Interviewer: The target is 2-C-methyl-D-erythritol 2,4-cyclodiphosphate synthase from Petrotogaceae: MFRVGFGYDVHPFEKGKKLYLGGIEVNSDLGLKGHSDGDVLIHSIIDALLGACGYENIGELFPETEEYKNIDSKILLKKTMEKLSNIKIINIDTTVVTSYVKINKYKTEMKELLSKLMRISPSQVNIKGKSGNSLGIGGKNEGIEAYCVVLIECGE

The starting design is a 90-residue minibinder: MIKLKGEIEMGENKIEKAELLEMVVDEKNKKVYLKIKKDGKEYEGEVDLSQLYKENGKYQLIVILDVKEKGKKKTKKVIILADDLEEEEN

Predicted complex (target, then binder):
């Protein structure tokens, strides 16, 4: 059975914090504010995977306990894949909206890392950058937005 | 200082099995030092201790970092994955 999942995440900028996108430290004067490392791209992917599997939110897989506090988003993605059973990822398509950071020079590294964590080929992961055309959160440099659509095949 | 042992993977464009020669946790300086062998070549690198994740008595490391091949000045950026690392007994 094929299922589609959709994920969205957004975080505001925070001065003096490292910027992580797709598990990659991106050269930037600003990072993303949040409880975690603020990796909106990984968070959108996790949301999409959960949605395809019928979970409401990340808390169903990872209750907010001391064990998961401040967890690295890369580790959280790996743990998400370990907890999701009987799924085969067909493809993942993502969009990162930012006028502040050019993500093109990081795409190869992002695809390699993300695909390894999800046990798929880099060719199954697509990452698109959009400026937001001076509109909205990403376009007006208020933060970075990420969208993810995933297609999975799951057992009955 | 604490030394860690276990299996490790490393690569630029393709992440493959590598040999972990030494991994040392320096709590005082908040660093983790790595020595790795792959394809007959030895590499050294370091990461912030904050990137080392501990759970259930075992450690995990998932990073992209610049490593230096032994005997060369130039660095290269690699992805390093390590699961189920354990403390080495003295």
């Amino acid at each position: 059975m094929f299922r589609v999942g959709f994920g969205y995440d957004v975080h505001p900028f925070e001065k003096g914090k490292k910027l992580y996108l797709g598990g990659i430290e991106v050269n930037s004067d600003l990072g993303l504010k949040g409880h975690s490392d603020g990796d909106v791209l990984i968070h959108s992917i996790i949301d999409a995977l959960l949605g395809a599997c019928g979970y409401e939110n990340i808390g169903e897989l990872f209750p907010e306990t001391e064990e998961y506090k401040n967890i690295d988003s890369k580790i959280l993605l790996k743990k998400t894949m370990e907890k999701l059973s009987n799924i085969k990822i067909i493809n993942i398509d993502t969009t990162v909206v930012t006028s502040y950071v050019k993500i093109n020079k990081y795409k190869t590294e992002m695809k390699e890392l993300l695909s390894k964590l999800m046990r798929i080929s880099p060719s199954q992961v697509n990452i698109k950058g959009k400026s937001g055309n001076s509109l909205g959160i990403g376009g007006k440099n208020e933060g970075i937005e990420a969208y993810c659509v995933v297609l999975i095949e799951c057992g009955e | 200082m604490i030394k860690l042992k276990g299996e490790i993977e490393m690569g630029e464009n393709k992440i493959e099995k590598a040999e972990l020669l030494e991994m040392v946790v320096d709590e005082k300086n908040k660093k983790v030092y790595l020595k790795i062998k792959k394809d007959g070549k030895e590499y050294e690198g370091e990461v912030d201790l904050s990137q080392l994740y501990k759970e259930n008595g075992k450690y995990q490391l998932i990073v992209i970092l610049d490593v230096k091949e032994k005997g060369k000045k130039k660095t290269k950026k690699v992805i390093i994955l390590a699961d189920d690392l354990e403390e080495e007994e003295n």

Where do they meet?

Designer: Binder strands lie against target helices and nearby loops, where Ile24, Ile71, Ile75, Leu113 and Leu117 offer hydrophobic surface among many lysines. Structures and outcomes here are all model predictions, and experiments might show different effects on binding.

Interviewer: Each trial mutates the incumbent, the best binder so far. What comes of phenylalanine in place of Tyr53 and aspartate in place of Glu55?

Designer: The pair scores below the start. In strand 7, Tyr53 rests on the target's Ile71 and Ile75, while Glu55 forms a salt bridge with its Lys79. The variant cannot be placed reliably, and either the missing hydroxyl or the shorter acid could be responsible.

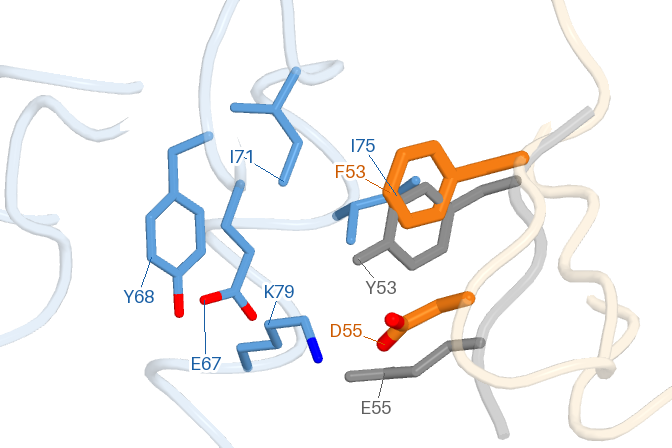
Phenylalanine in place of Tyr53 and aspartate in place of Glu55 near target Ile71, Ile75 and Lys79, with old side chains gray, new ones orange and target residues blue. Throughout, dashed lines are the polar contacts of just the one model drawn; only those that persist from model to model count as bonds in the text.

Interviewer: What about aspartate in place of Ser50?

Designer: It comes out far behind in the prediction, with no dependable binding arrangement. This loop serine has no lasting contact with the target, so the contacts don't explain the drop.

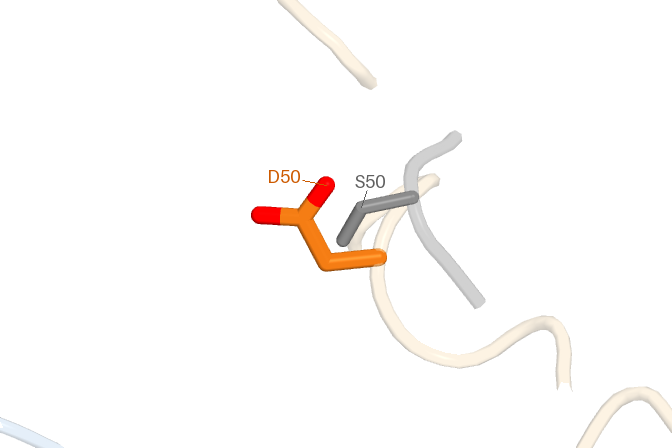
Aspartate in place of Ser50, overlaid on the incumbent's pose, with no target residue near enough to draw.

Interviewer: And isoleucine in place of Glu55?

Designer: That scores far below the incumbent, and its placement is uncertain. Glu55 sits near the target's like-charged Glu67 but pairs with its Lys79. Isoleucine removes both interactions, so the salt bridge probably outweighs the repulsion.

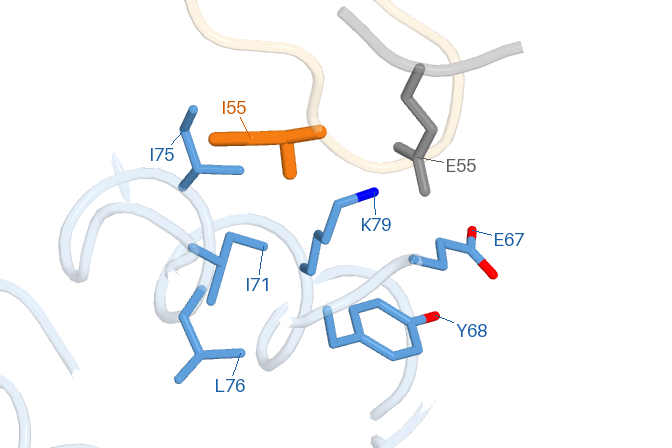
Isoleucine in place of Glu55, overlaid on the incumbent's pose near target Glu67, Ile75 and Lys79.

Interviewer: How about methionine in place of Gln60 with lysine in place of Leu81?

Designer: Together they come out behind, without a trustworthy pose. Gln60, in strand 8, grazes the target's Ile75 and Lys78, and Leu81, in strand 9, leans on its Lys116. Adding positive charge among lysines may be costly, but the mutations aren't separated.

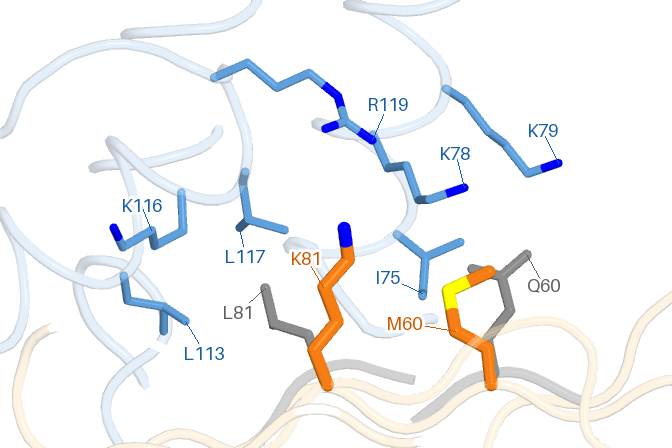
Methionine in place of Gln60 and lysine in place of Leu81, near target Ile75, Lys78 and Lys116.

Interviewer: Suppose we take arginine in place of Glu55 and glutamate in place of Asp83.

Designer: The variant scores below the incumbent, and where it sits is unclear. Arginine reverses the charge that pairs with target Lys79, a plausible penalty. Glutamate lengthens the loop acid that pairs with target Lys78, which could also matter.

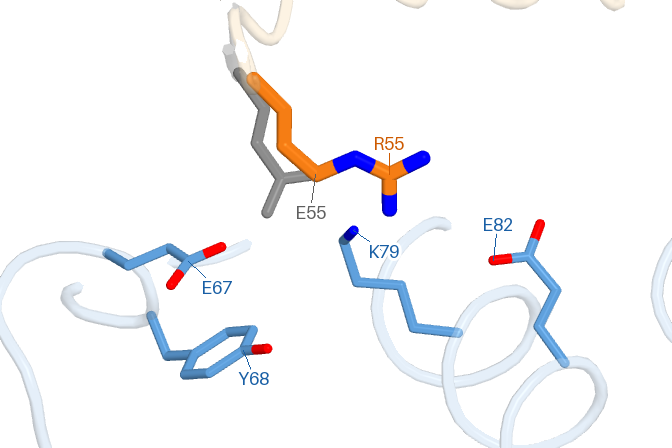
Arginine in place of Glu55, overlaid on the incumbent's pose near target Glu67, Lys79 and Glu82.

Interviewer: What happens with lysine in place of Ile2 and methionine in place of Ile64?

Designer: They come out ahead in the prediction, and both enter the incumbent. In strand 8, Met64 keeps isoleucine's contact with target Ile24 and also reaches target Glu109, as a longer, flexible side chain can. Position 2, in strand 1, makes no steady contact either way. Methionine is the likelier contributor, though it isn't isolated.

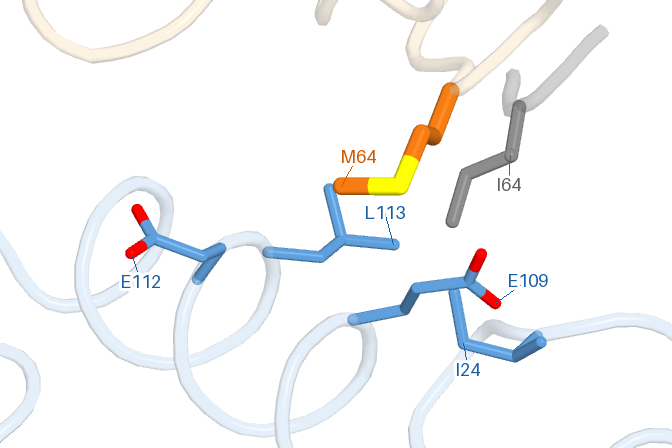
Methionine in place of Ile64, near target Ile24 and Glu109.

Interviewer: And aspartate in place of Ile62 with isoleucine in place of Val78?

Designer: This scores far below the incumbent, with no reliable pose. Ile62, in strand 8, nestles against the target's Lys74, Lys78 and Leu117. Lysines have long hydrocarbon stems, so the pocket is greasier than its charges suggest, and probably suits aspartate poorly. The binder's Val78, in strand 9, has no regular target contact.

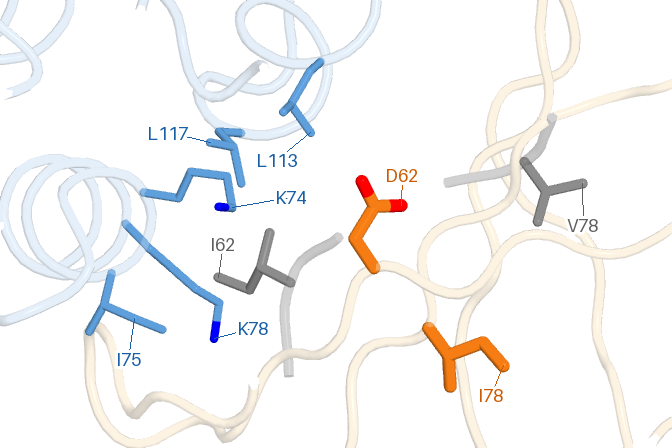
Aspartate in place of Ile62 and isoleucine in place of Val78, overlaid on the incumbent's pose near target Lys74, Lys78 and Leu117.

Interviewer: What of proline in place of the binder's Lys74 and methionine in place of Leu81?

Designer: That pair scores above the incumbent and replaces it. Leu81 by now has no consistent partner, whereas Met81 lies against target Lys78. The binder's Gln51 also settles against target Tyr20, although its Gln60 loses a hydrogen bond to target Lys78. Position 74 makes no steady contact before or after, but proline might stiffen its loop, so either mutation may contribute.

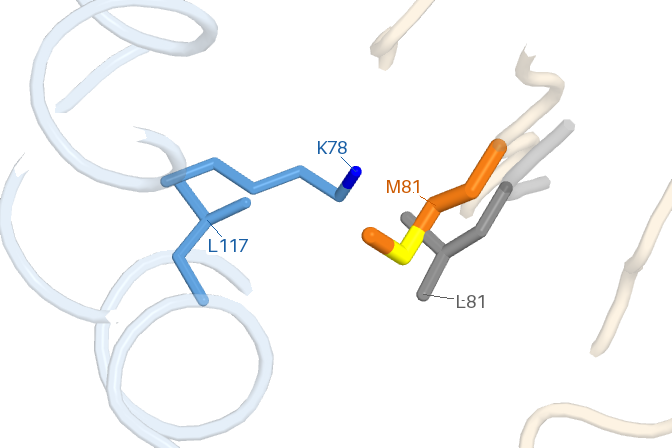
Methionine in place of Leu81, near target Lys78 and Leu117.

Interviewer: How does lysine in place of Gln51 fare with leucine in place of Met81?

Designer: The combination comes out behind. At loop position 51, a hydrogen bond to target Tyr20 replaces packing against it, and Leu81 meets target Lys116 instead of Lys78. The whole binder shifts: its Glu9 and Ile15 gain contacts, while its Asn13 loses a backbone hydrogen bond to target Lys116 and its Lys77 leaves target Glu109. Neither mutation can be singled out.

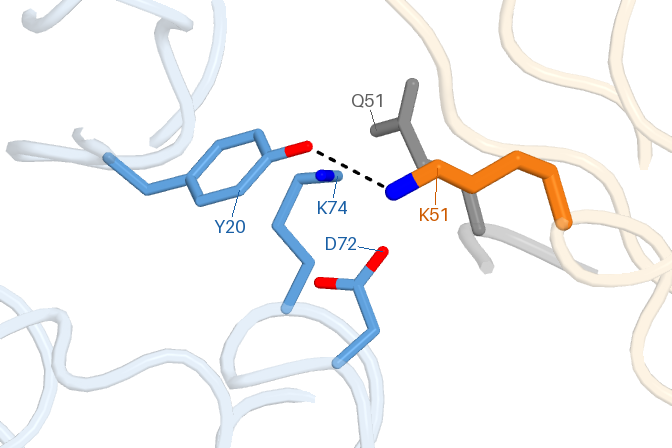
Lysine in place of Gln51, near target Tyr20, Asp72 and Lys74.

Interviewer: And phenylalanine in place of Ile15 with valine in place of Ile62?

Designer: These score below the incumbent. Position 15, in strand 3, still touches target Lys116, but the binder's Asn13 loses its backbone hydrogen bond there. Val62 keeps isoleucine's backbone hydrogen bond to target Lys74, yet no longer reaches target Lys78. An underfilled pocket or the bulky ring could explain the result.

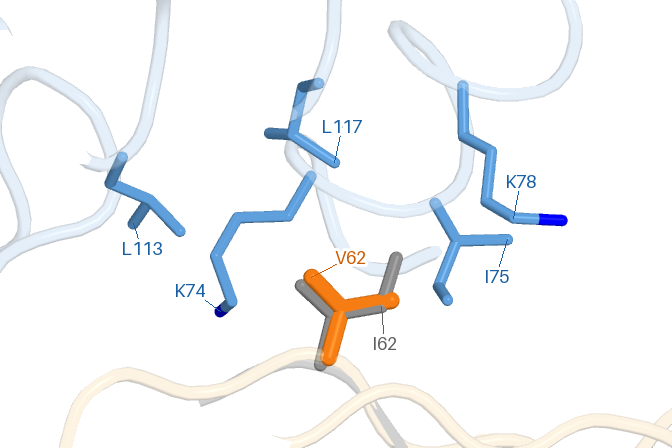
Valine in place of Ile62, near target Lys74, Ile75, Lys78 and Leu117.

Interviewer: What about leucine in place of Ile15 together with aspartate in place of Ser50?

Designer: The prediction puts this ahead, and both mutations are kept. Leu15 preserves the contact with target Lys116, Asp50 forms a salt bridge with target Lys18 where serine had no partner, and the binder's Gln60 regains its hydrogen bond to target Lys78. Aspartate alone scores far below the starting design, so its value seems to depend on the surrounding sequence.

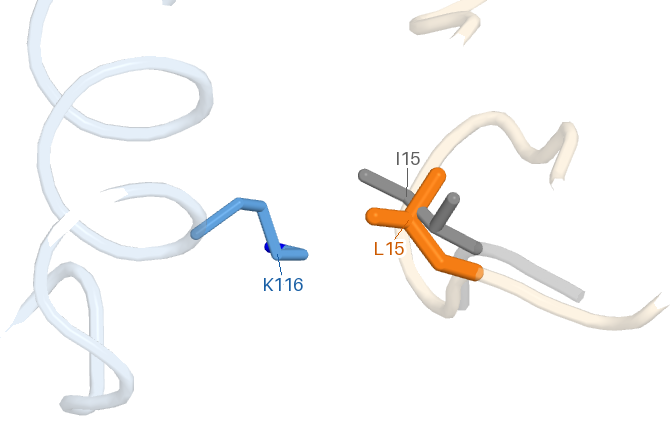
Leucine in place of Ile15, beside target Lys116.

Interviewer: And aspartate in place of Glu12 with leucine in place of Ile62?

Designer: They come out far behind. Either acid at loop position 12 only brushes target Glu112. Leu62 touches the same target residues as isoleucine but loses the backbone hydrogen bond to target Lys74. Different branching may seat the strand less well, though the aspartate could share responsibility.

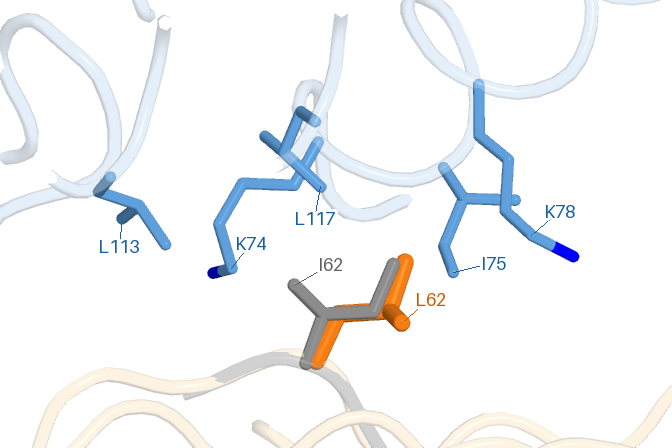
Leucine in place of Ile62, near target Lys74, Ile75, Lys78 and Leu117.

Interviewer: What follows from valine in place of Asp50 and glutamate in place of Gln51?

Designer: The design scores far below the incumbent and has no convincing pose. Valine cannot keep the salt bridge to target Lys18. Gln51 hydrogen-bonds with the target's Tyr20 and Lys74, and glutamate swaps its neutral amide for a charge that may be unwelcome near target Asp72. Either could hurt.

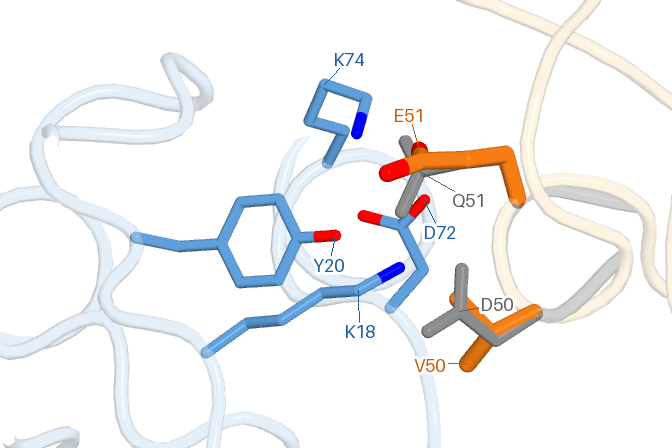
Valine in place of Asp50 and glutamate in place of Gln51, overlaid on the incumbent's pose near target Lys18, Tyr20, Asp72 and Lys74.

Interviewer: And isoleucine in place of Tyr53 with glutamine in place of Ile62?

Designer: Far behind in the prediction, with the placement in doubt. Both original residues cover target Ile75. Losing the broad ring at 53 while making 62 polar probably weakens that hydrophobic patch from both sides.

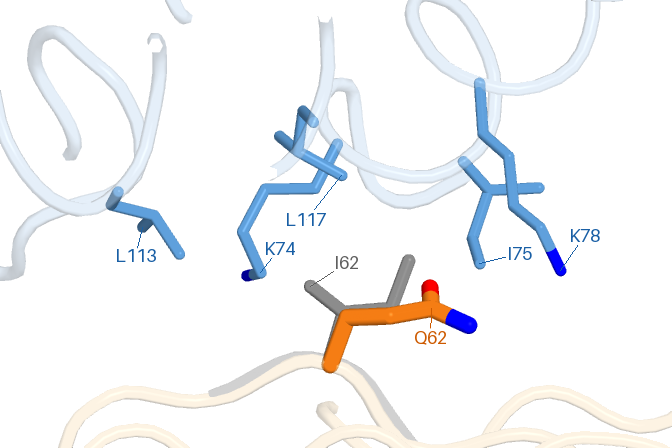
Glutamine in place of Ile62, overlaid on the incumbent's pose near target Lys74, Ile75, Lys78 and Leu117.

Interviewer: What does serine in place of Gly11 do?

Designer: It scores above the incumbent and is carried forward. Glycine, in strand 2, has no steady contact, while serine lightly touches target Lys116. That is little to explain the gain; serine may also steady the strand, being less flexible than glycine.

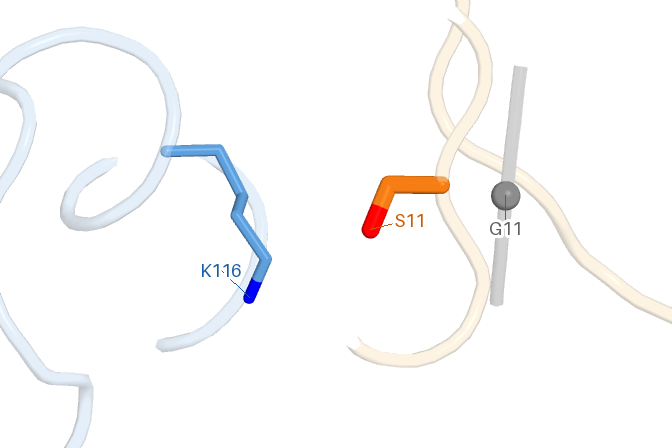
Serine in place of Gly11, beside target Lys116.

Interviewer: Which design is best overall?

Designer: That one, which scores far above the start and has a confidently predicted interface. It carries Lys2, Ser11, Leu15, Asp50, Met64, Pro74 and Met81: MKKLKGEIEMSENKLEKAELLEMVVDEKNKKVYLKIKKDGKEYEGEVDLDQLYKENGKYQLIVMLDVKEKGKKPTKKVIIMADDLEEEEN

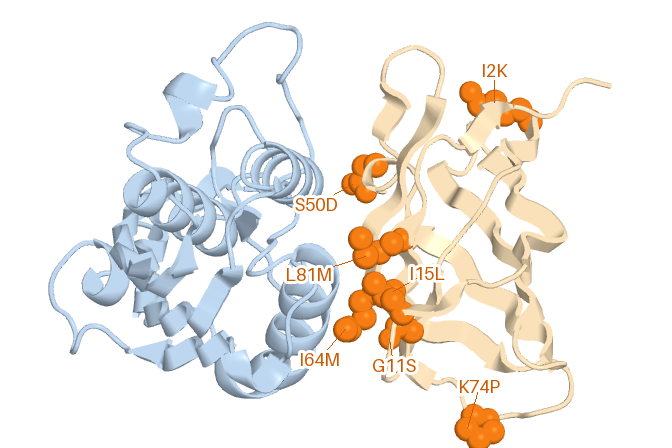
The final complex, with the target pale blue, the binder pale orange and side chains that differ from the start as orange spheres.

Interviewer: So what does this target want from a binder?

Designer: The predictions favor a hydrophobic center. The binder's Ile62 fits among target Lys74, Ile75, Lys78 and Leu117, its Tyr53 covers target Ile71 and Ile75, and its Ile79 meets target Leu113. Flexible methionines at 64 and 81 reach target Ile24 and Leu117 respectively, while Leu15 and a small serine at 11 adjoin target Lys116.

Around that center, they favor acids facing the target's positive charges: Glu55 with Lys79, Asp83 with Lys78, Glu9 with Arg119, and Asp48 and, in this background, Asp50 with Lys18. The binder's Lys77 pairs with target Glu109, and its glutamines at 51 and 60 supply hydrogen bonds.

They disfavor replacing Ile62 or Tyr53, putting a charge at 51 or lysine at 81, and losing the glutamate at 55. Most of those warnings come from paired mutations, so the firmest is against trading Glu55 for a hydrophobic residue like isoleucine.